Substitutions in a nanobody against a MoaD/ThiS family protein

The target was a MoaD/ThiS family protein from the TACK group: MPKVNVNYFANLRELMGVREEKYKVKEGTTLADLLLTHIPNKHPKVSERWKIQVFEIEGGEIKYERDGTPSLKYLVLINGISYTSIREGKKRPGLRYKLKDGDDISILPPVGGG

The starting binder was a nanobody of 121 residues: EVQLVESGGGLVQPGGSLRLSCAASGFTSGRSLDYWVRQAPGKGLEWVSEISEDGSYIKYPDSVKGRFTISRDNAKNTLYLQMNSLRPEDTAVYYCAKIVISSGGRVSEYRGQGTLVTVSS

This is the structural model for those sequences.
Amino acid sequence: MPKVNVNYFANLRELMGVREEKYKVKEGTTLADLLLTHIPNKHPKVSERWKIQVFEIEGGEIKYERDGTPSLKYLVLINGISYTSIREGKKRPGLRYKLKDGDDISILPPVGGG
Amino acid sequence: EVQLVESGGGLVQPGGSLRLSCAASGFTSGRSLDYWVRQAPGKGLEWVSEISEDGSYIKYPDSVKGRFTISRDNAKNTLYLQMNSLRPEDTAVYYCAKIVISSGGRVSEYRGQGTLVTVSS
């Protein structure tokens, strides 16, 4: 079972109550599964605030892209690389990226500049 | 090499104001988020404000909303925290911090040494 580390930054540290934490997930678990299910399930008292802060919300619900993945407000890095930039061959899995043992996930509020 | 230096702390009466500054040096251009945290005596770190480099994202916890204002002057590489209507519970060491994402996606986090704010009669 893959073990992944999740790092929280800035206001997320207060929300989550920790700087980082580990998740053991079954093979085939995606980044979307981590963000939508595993993280909020581990933190049930703040799961609604997690949803509202991290995801784009439309009509009180998470907004989804045409490809069926959730729309994020926050930035997510996998091993220091934006999830949007990771390639598997010719494809960019985006939030369907399958988590690997030893993956280090960083979740940040929007950053600016250039 | 890279440094964050806070200033502007001191003793102030309840209801008073202070302006904290954080001078940044040694940073290259990049995507960044700047923030303030504080540590009251015997307590853990508490986030008190954050701002993106271009100022387009600003957030406060309810405990300081309406009283504190974060701002930045990019020409001077300086972050500010304007603190108004100060209360004894705002007494803490205040630290500025900076998250920088390099062009390669590497995340680095920096924190200054802190400046003491005491709110007391």

The site centred on two stretches of the target: F9 to E14, running from a strand into a helix, and the C-terminal L108, P109, P110 and V111, followed by three glycines. Target R19, Q53, Y74, L77 and G80 also lay within it. At the start, the binder's CDR1 and CDR2 met the tail, CDR2 and framework W47 met target N11, and CDR3 covered target F9.

All structures and outcomes here were computed, and none was measured. Numbering is sequential along each chain and follows no antibody scheme. Each step was made on the best design so far, called the baseline, and every substitution was in the binder.

Step 1. The predicted effect of R31H+R106Y on binding was detrimental. In CDR1, R31 had rested against target V111, G112 and G113, whereas histidine reached only V111. In CDR3, R106 had made a backbone hydrogen bond with target G80, which tyrosine merely grazed. Binder S32 and E53 also lost their contacts with target G112. Either substitution could have been responsible, and neither was kept.

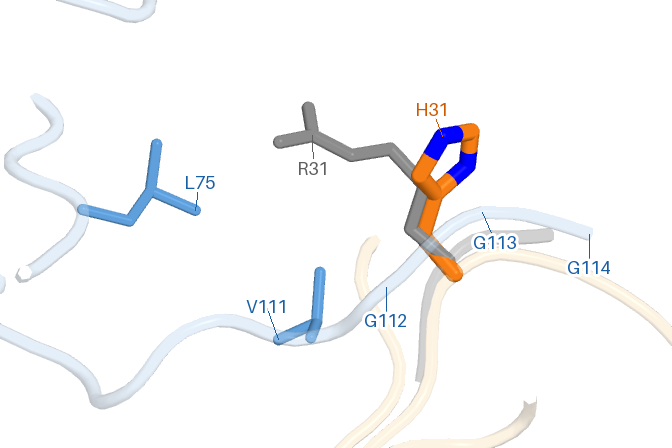
R31H, with the old side chain gray, the new one orange, and target L75 and V111 to G114 blue. Here and below, any dashes link polar atoms that lie close in one sampled model; the description keeps to bonds found in a majority of the models.

Step 2. Y57M yielded a binder predicted to grip the target far less firmly than the baseline. This CDR2 tyrosine had hydrogen-bonded to target N11 and lain against P109 and P110. With methionine, the binder could not be placed reliably. Aromatic rings stack well on proline, and a flexible chain was probably a poor replacement.

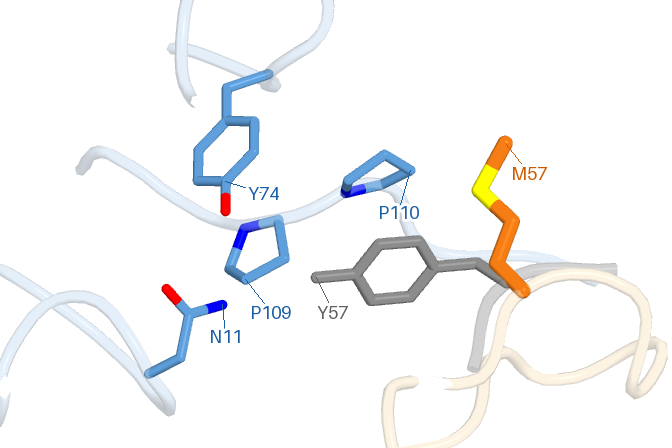
Y57M laid onto the earlier design's pose, with target N11, Y74, P109 and P110.

Step 3. If tested, S52F would be expected to come out far behind the baseline. The small CDR2 serine had sat against target V111, and the variant had no dependable binding orientation. A phenyl ring may simply have been too large for the space.

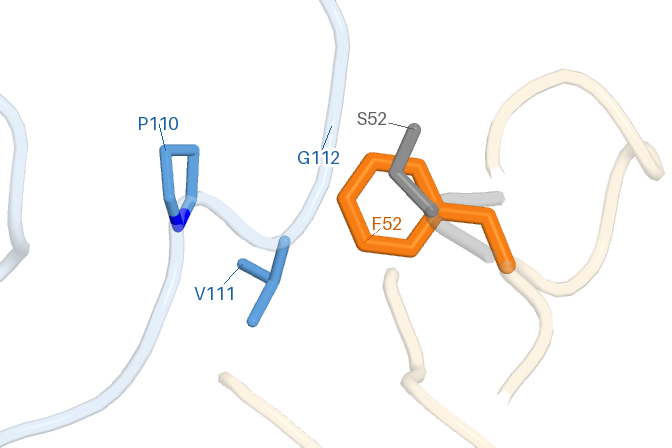
S52F beside target P110, V111 and G112.

Step 4. Engineered into the baseline, Y57D greatly loosened predicted binding. The position of the binder was again uncertain, leaving no new contacts to interpret. Aspartate is short and charged, so it presumably could not cover the target's two prolines as tyrosine had.

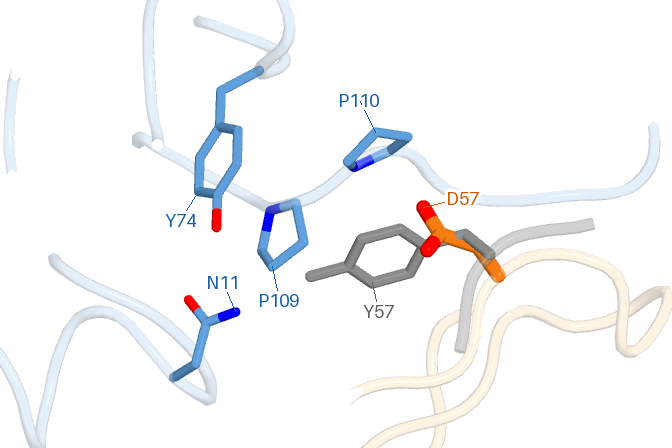
Y57D with target N11, Y74, P109 and P110.

Step 5. The computed effect of R31S was neutral, and the baseline stood. Serine kept the contact with target V111 but gave up G112 and G113. Arginine's reach along the glycine tail apparently added little.

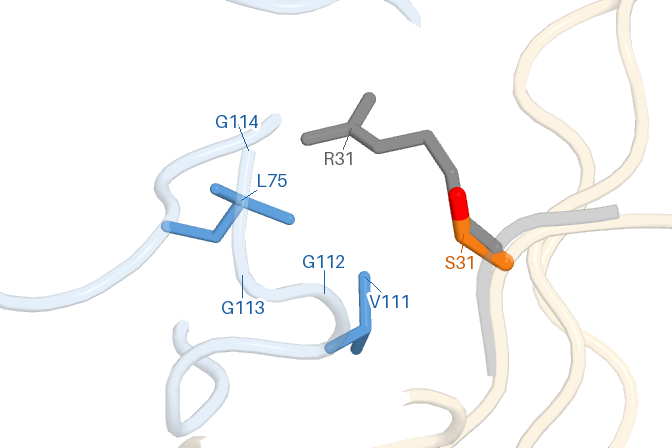
R31S near target L75 and V111 to G114.

Step 6. E53Q+V107I gave a binder modelled to hold the target far more firmly, and it became the baseline. In CDR2, glutamine touched target G112 and G113 as glutamate had, but without the charge. In CDR3, isoleucine kept valine's contacts with target F9 and L77 and also reached L108. Elsewhere, binder Y57 gained a hydrogen bond to target Y74, and binder K59 met target Q53. Fuller hydrophobic packing and a lower cost of shedding water were both plausible, but the two substitutions were never tried separately.

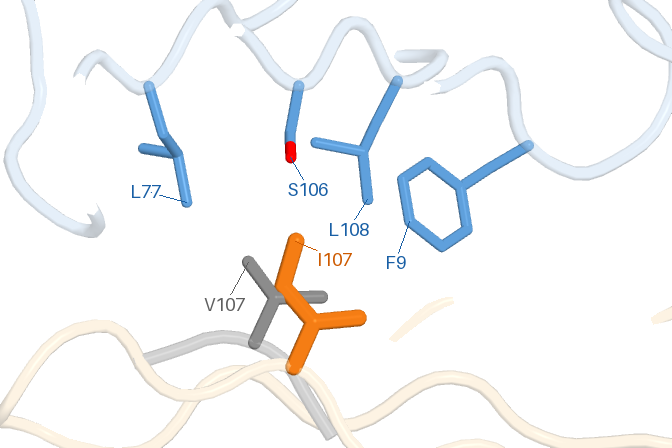
V107I with target F9, L77, S106 and L108.

Step 7. In a test, Y57F would be expected to fall behind the new baseline. Phenylalanine still lay on target P109 and P110 but lacked the hydroxyl that had bonded to target Y74. The setback was milder than those from methionine and aspartate, suggesting that ring and hydroxyl both contributed.

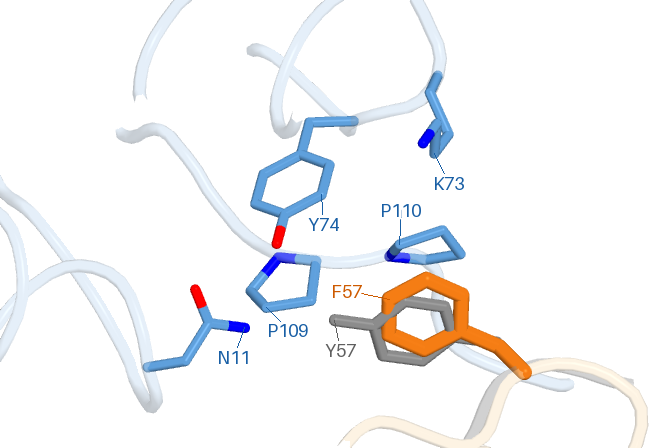
Y57F among target N11, K73, Y74, P109 and P110.

Step 8. Built into the baseline, S52R sharply weakened computed binding. Arginine touched target P110 as well as V111, but binder K59 lost contact with target N11 and Q53. Taken with S52F, this suggested a tight spot where a large side chain disturbed the seating of CDR2.

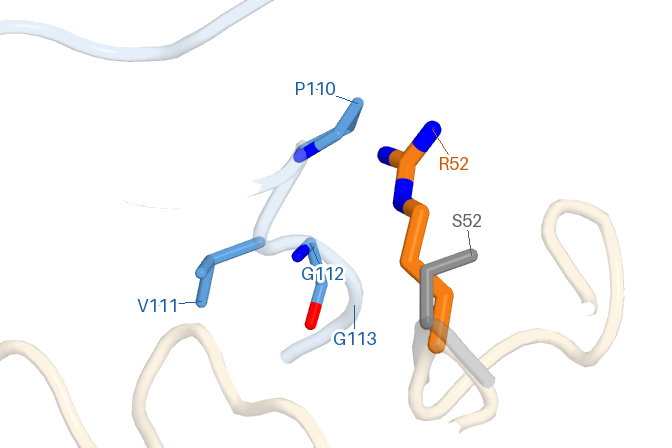
S52R beside target P110 to G113.

Step 9. The effect of S32Y on predicted binding was neutral, and it was not kept. The CDR1 serine had made a backbone hydrogen bond with target G112, while tyrosine only brushed V111. That bond to the tail seemed dispensable.

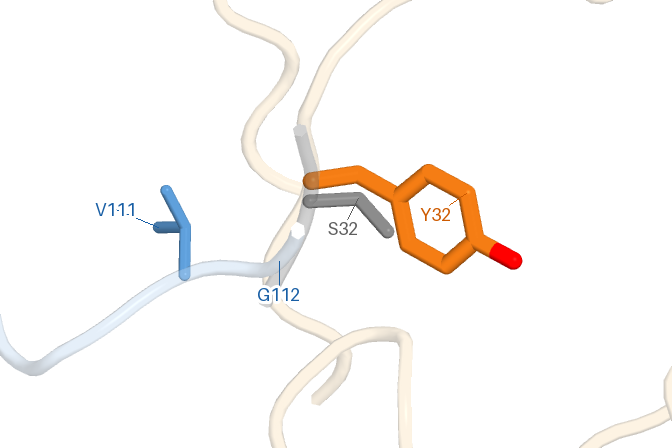
S32Y with target V111 and G112.

Step 10. R31E produced a binder predicted to grip about as firmly as the baseline, so arginine stayed. Both side chains lay against target V111 and G112. Since these residues have uncharged side chains, there was probably little to favor one charge over the other.

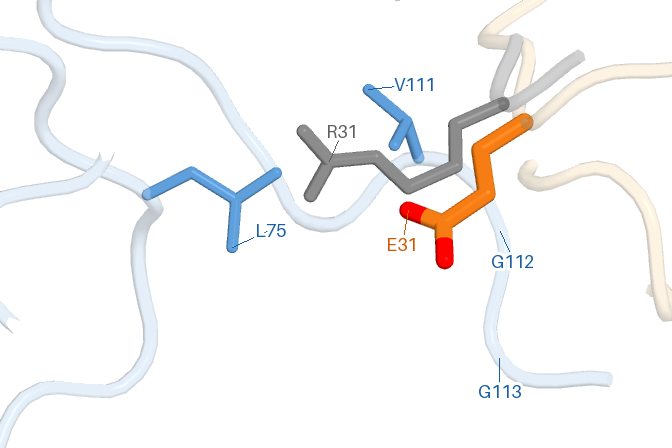
R31E near target L75, V111, G112 and G113.

Step 11. Put to the test, Y57N would be expected to trail the baseline by a wide margin. Asparagine kept target P110 but lost P109 and the hydrogen bond to Y74. Binder K59 also came away from target N11 and Q53. A small polar group apparently could not stand in for the ring.

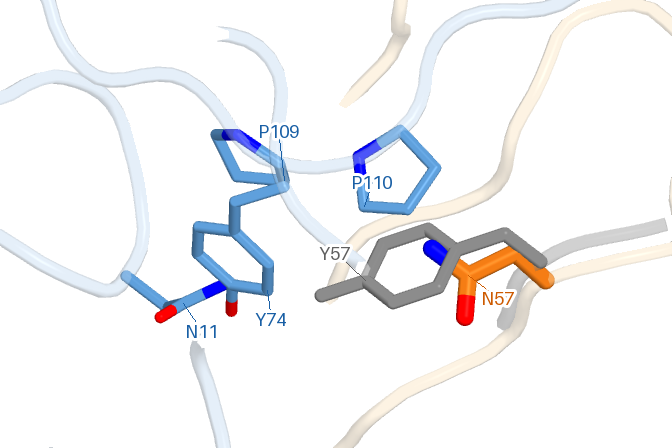
Y57N with target N11, Y74, P109 and P110.

Step 12. Introduced into the baseline, L33R severely loosened modelled binding. The CDR1 leucine had rested on target P109, and no trustworthy complex emerged with arginine. The likely difficulty was burying a long, charged side chain against a nonpolar surface.

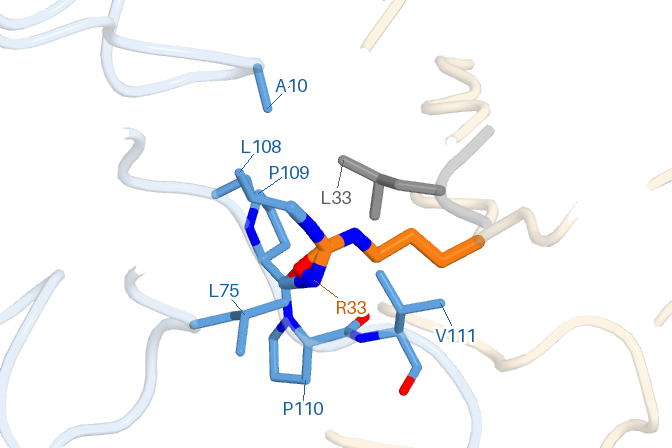
L33R with target A10, L75 and L108 to V111.

Step 13. The predicted effect of K59F was favorable, and it was carried forward. The CDR2 lysine had touched target N11 and Q53, whereas phenylalanine touched only N11. Around it, however, binder W47 gained contacts with target A10 and R13, and binder Y57 settled against target Y74, although binder E50 lost target P109. The ring may have helped by improving its neighbours' packing.

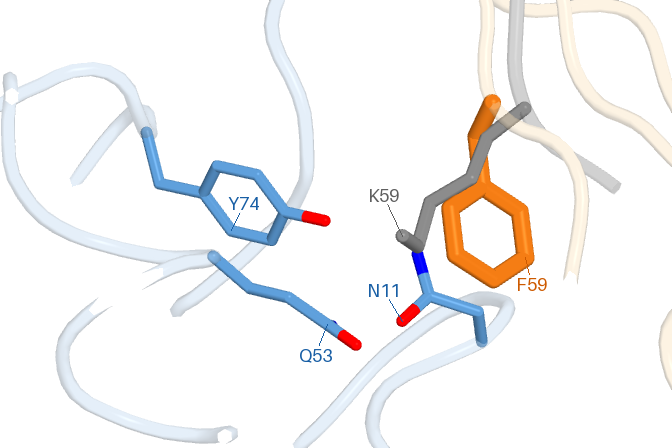
K59F beside target N11, Q53 and Y74.

Step 14. Y35I yielded a binder computed to grip more firmly, and it became the baseline. This CDR1 tyrosine had touched target A10 at the start but by now had no consistent partner. Isoleucine restored that contact, while binder I99 also reached A10 and binder E46 met target E14. A compact hydrophobic side chain probably let the surfaces close around the alanine.

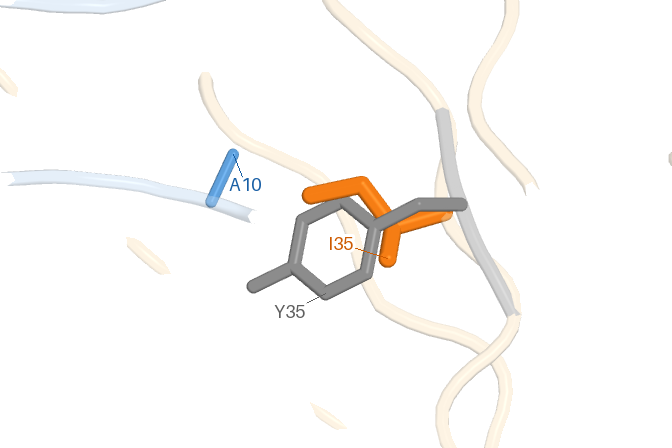
Y35I with target A10.

Step 15. If tested, F59M would be expected to finish behind the baseline. Phenylalanine by then touched both N11 and Q53 of the target, and methionine kept only the latter. Binder I107 gained target L108, but binder E46, W47 and Y57 lost their packing against target E14, A10 and Y74, respectively. This supported the idea that a rigid ring organised the surrounding interface.

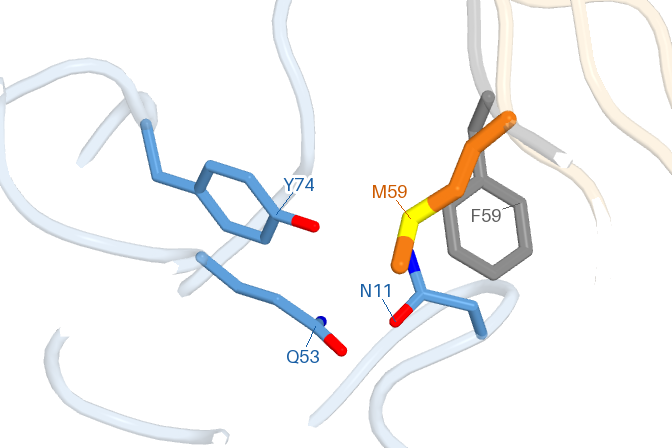
F59M beside target N11, Q53 and Y74.

Step 16. Engineered into the baseline, I107F loosened predicted binding and was dropped. Phenylalanine kept target F9 and L77 and added target S106 and L108. Yet binder I35 lost target A10, and binder I101 lost target L108. The larger ring seemed to win its contacts at the expense of others.

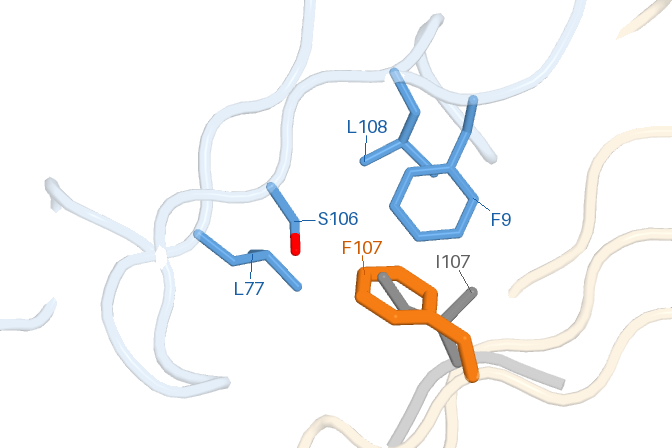
I107F with target F9, L77, S106 and L108.

The best design came from step 14 and carried Y35I+E53Q+K59F+V107I. It was predicted to bind far better than the starting nanobody, and its interface was modelled with confidence.

Its sequence was: EVQLVESGGGLVQPGGSLRLSCAASGFTSGRSLDIWVRQAPGKGLEWVSEISQDGSYIFYPDSVKGRFTISRDNAKNTLYLQMNSLRPEDTAVYYCAKIVISSGGRISEYRGQGTLVTVSS

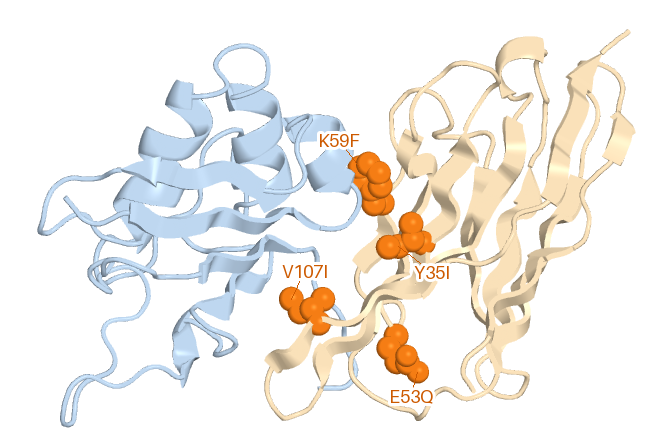
The whole final complex, with the target pale blue, the binder pale orange, and the side chains that differ from the start as orange spheres.

Overall, the predictions favored two aromatic residues in the binder's CDR2: tyrosine at 57, to cover target P109 and P110 and hydrogen-bond to N11 and Y74, and phenylalanine at 59, against target N11 and Q53. On the nonpolar surface they favored medium-sized aliphatic side chains, with leucine at 33 on target P109, isoleucine at 35 on A10, and isoleucine at 107 on F9 and L77. The last shared its credit with a neutral glutamine at binder position 53.

Binder E50 hydrogen-bonded to target N11, binder W47 lay against target A10, N11 and E14, and binder E109 formed salt bridges with target R13 and R19, but none of the three was varied. Binder positions 31 and 32 tolerated the single substitutions tried. The predictions argued against bulk at 52, arginine at 33, phenylalanine at 107, and giving up either the tyrosine at 57 or the ring at 59.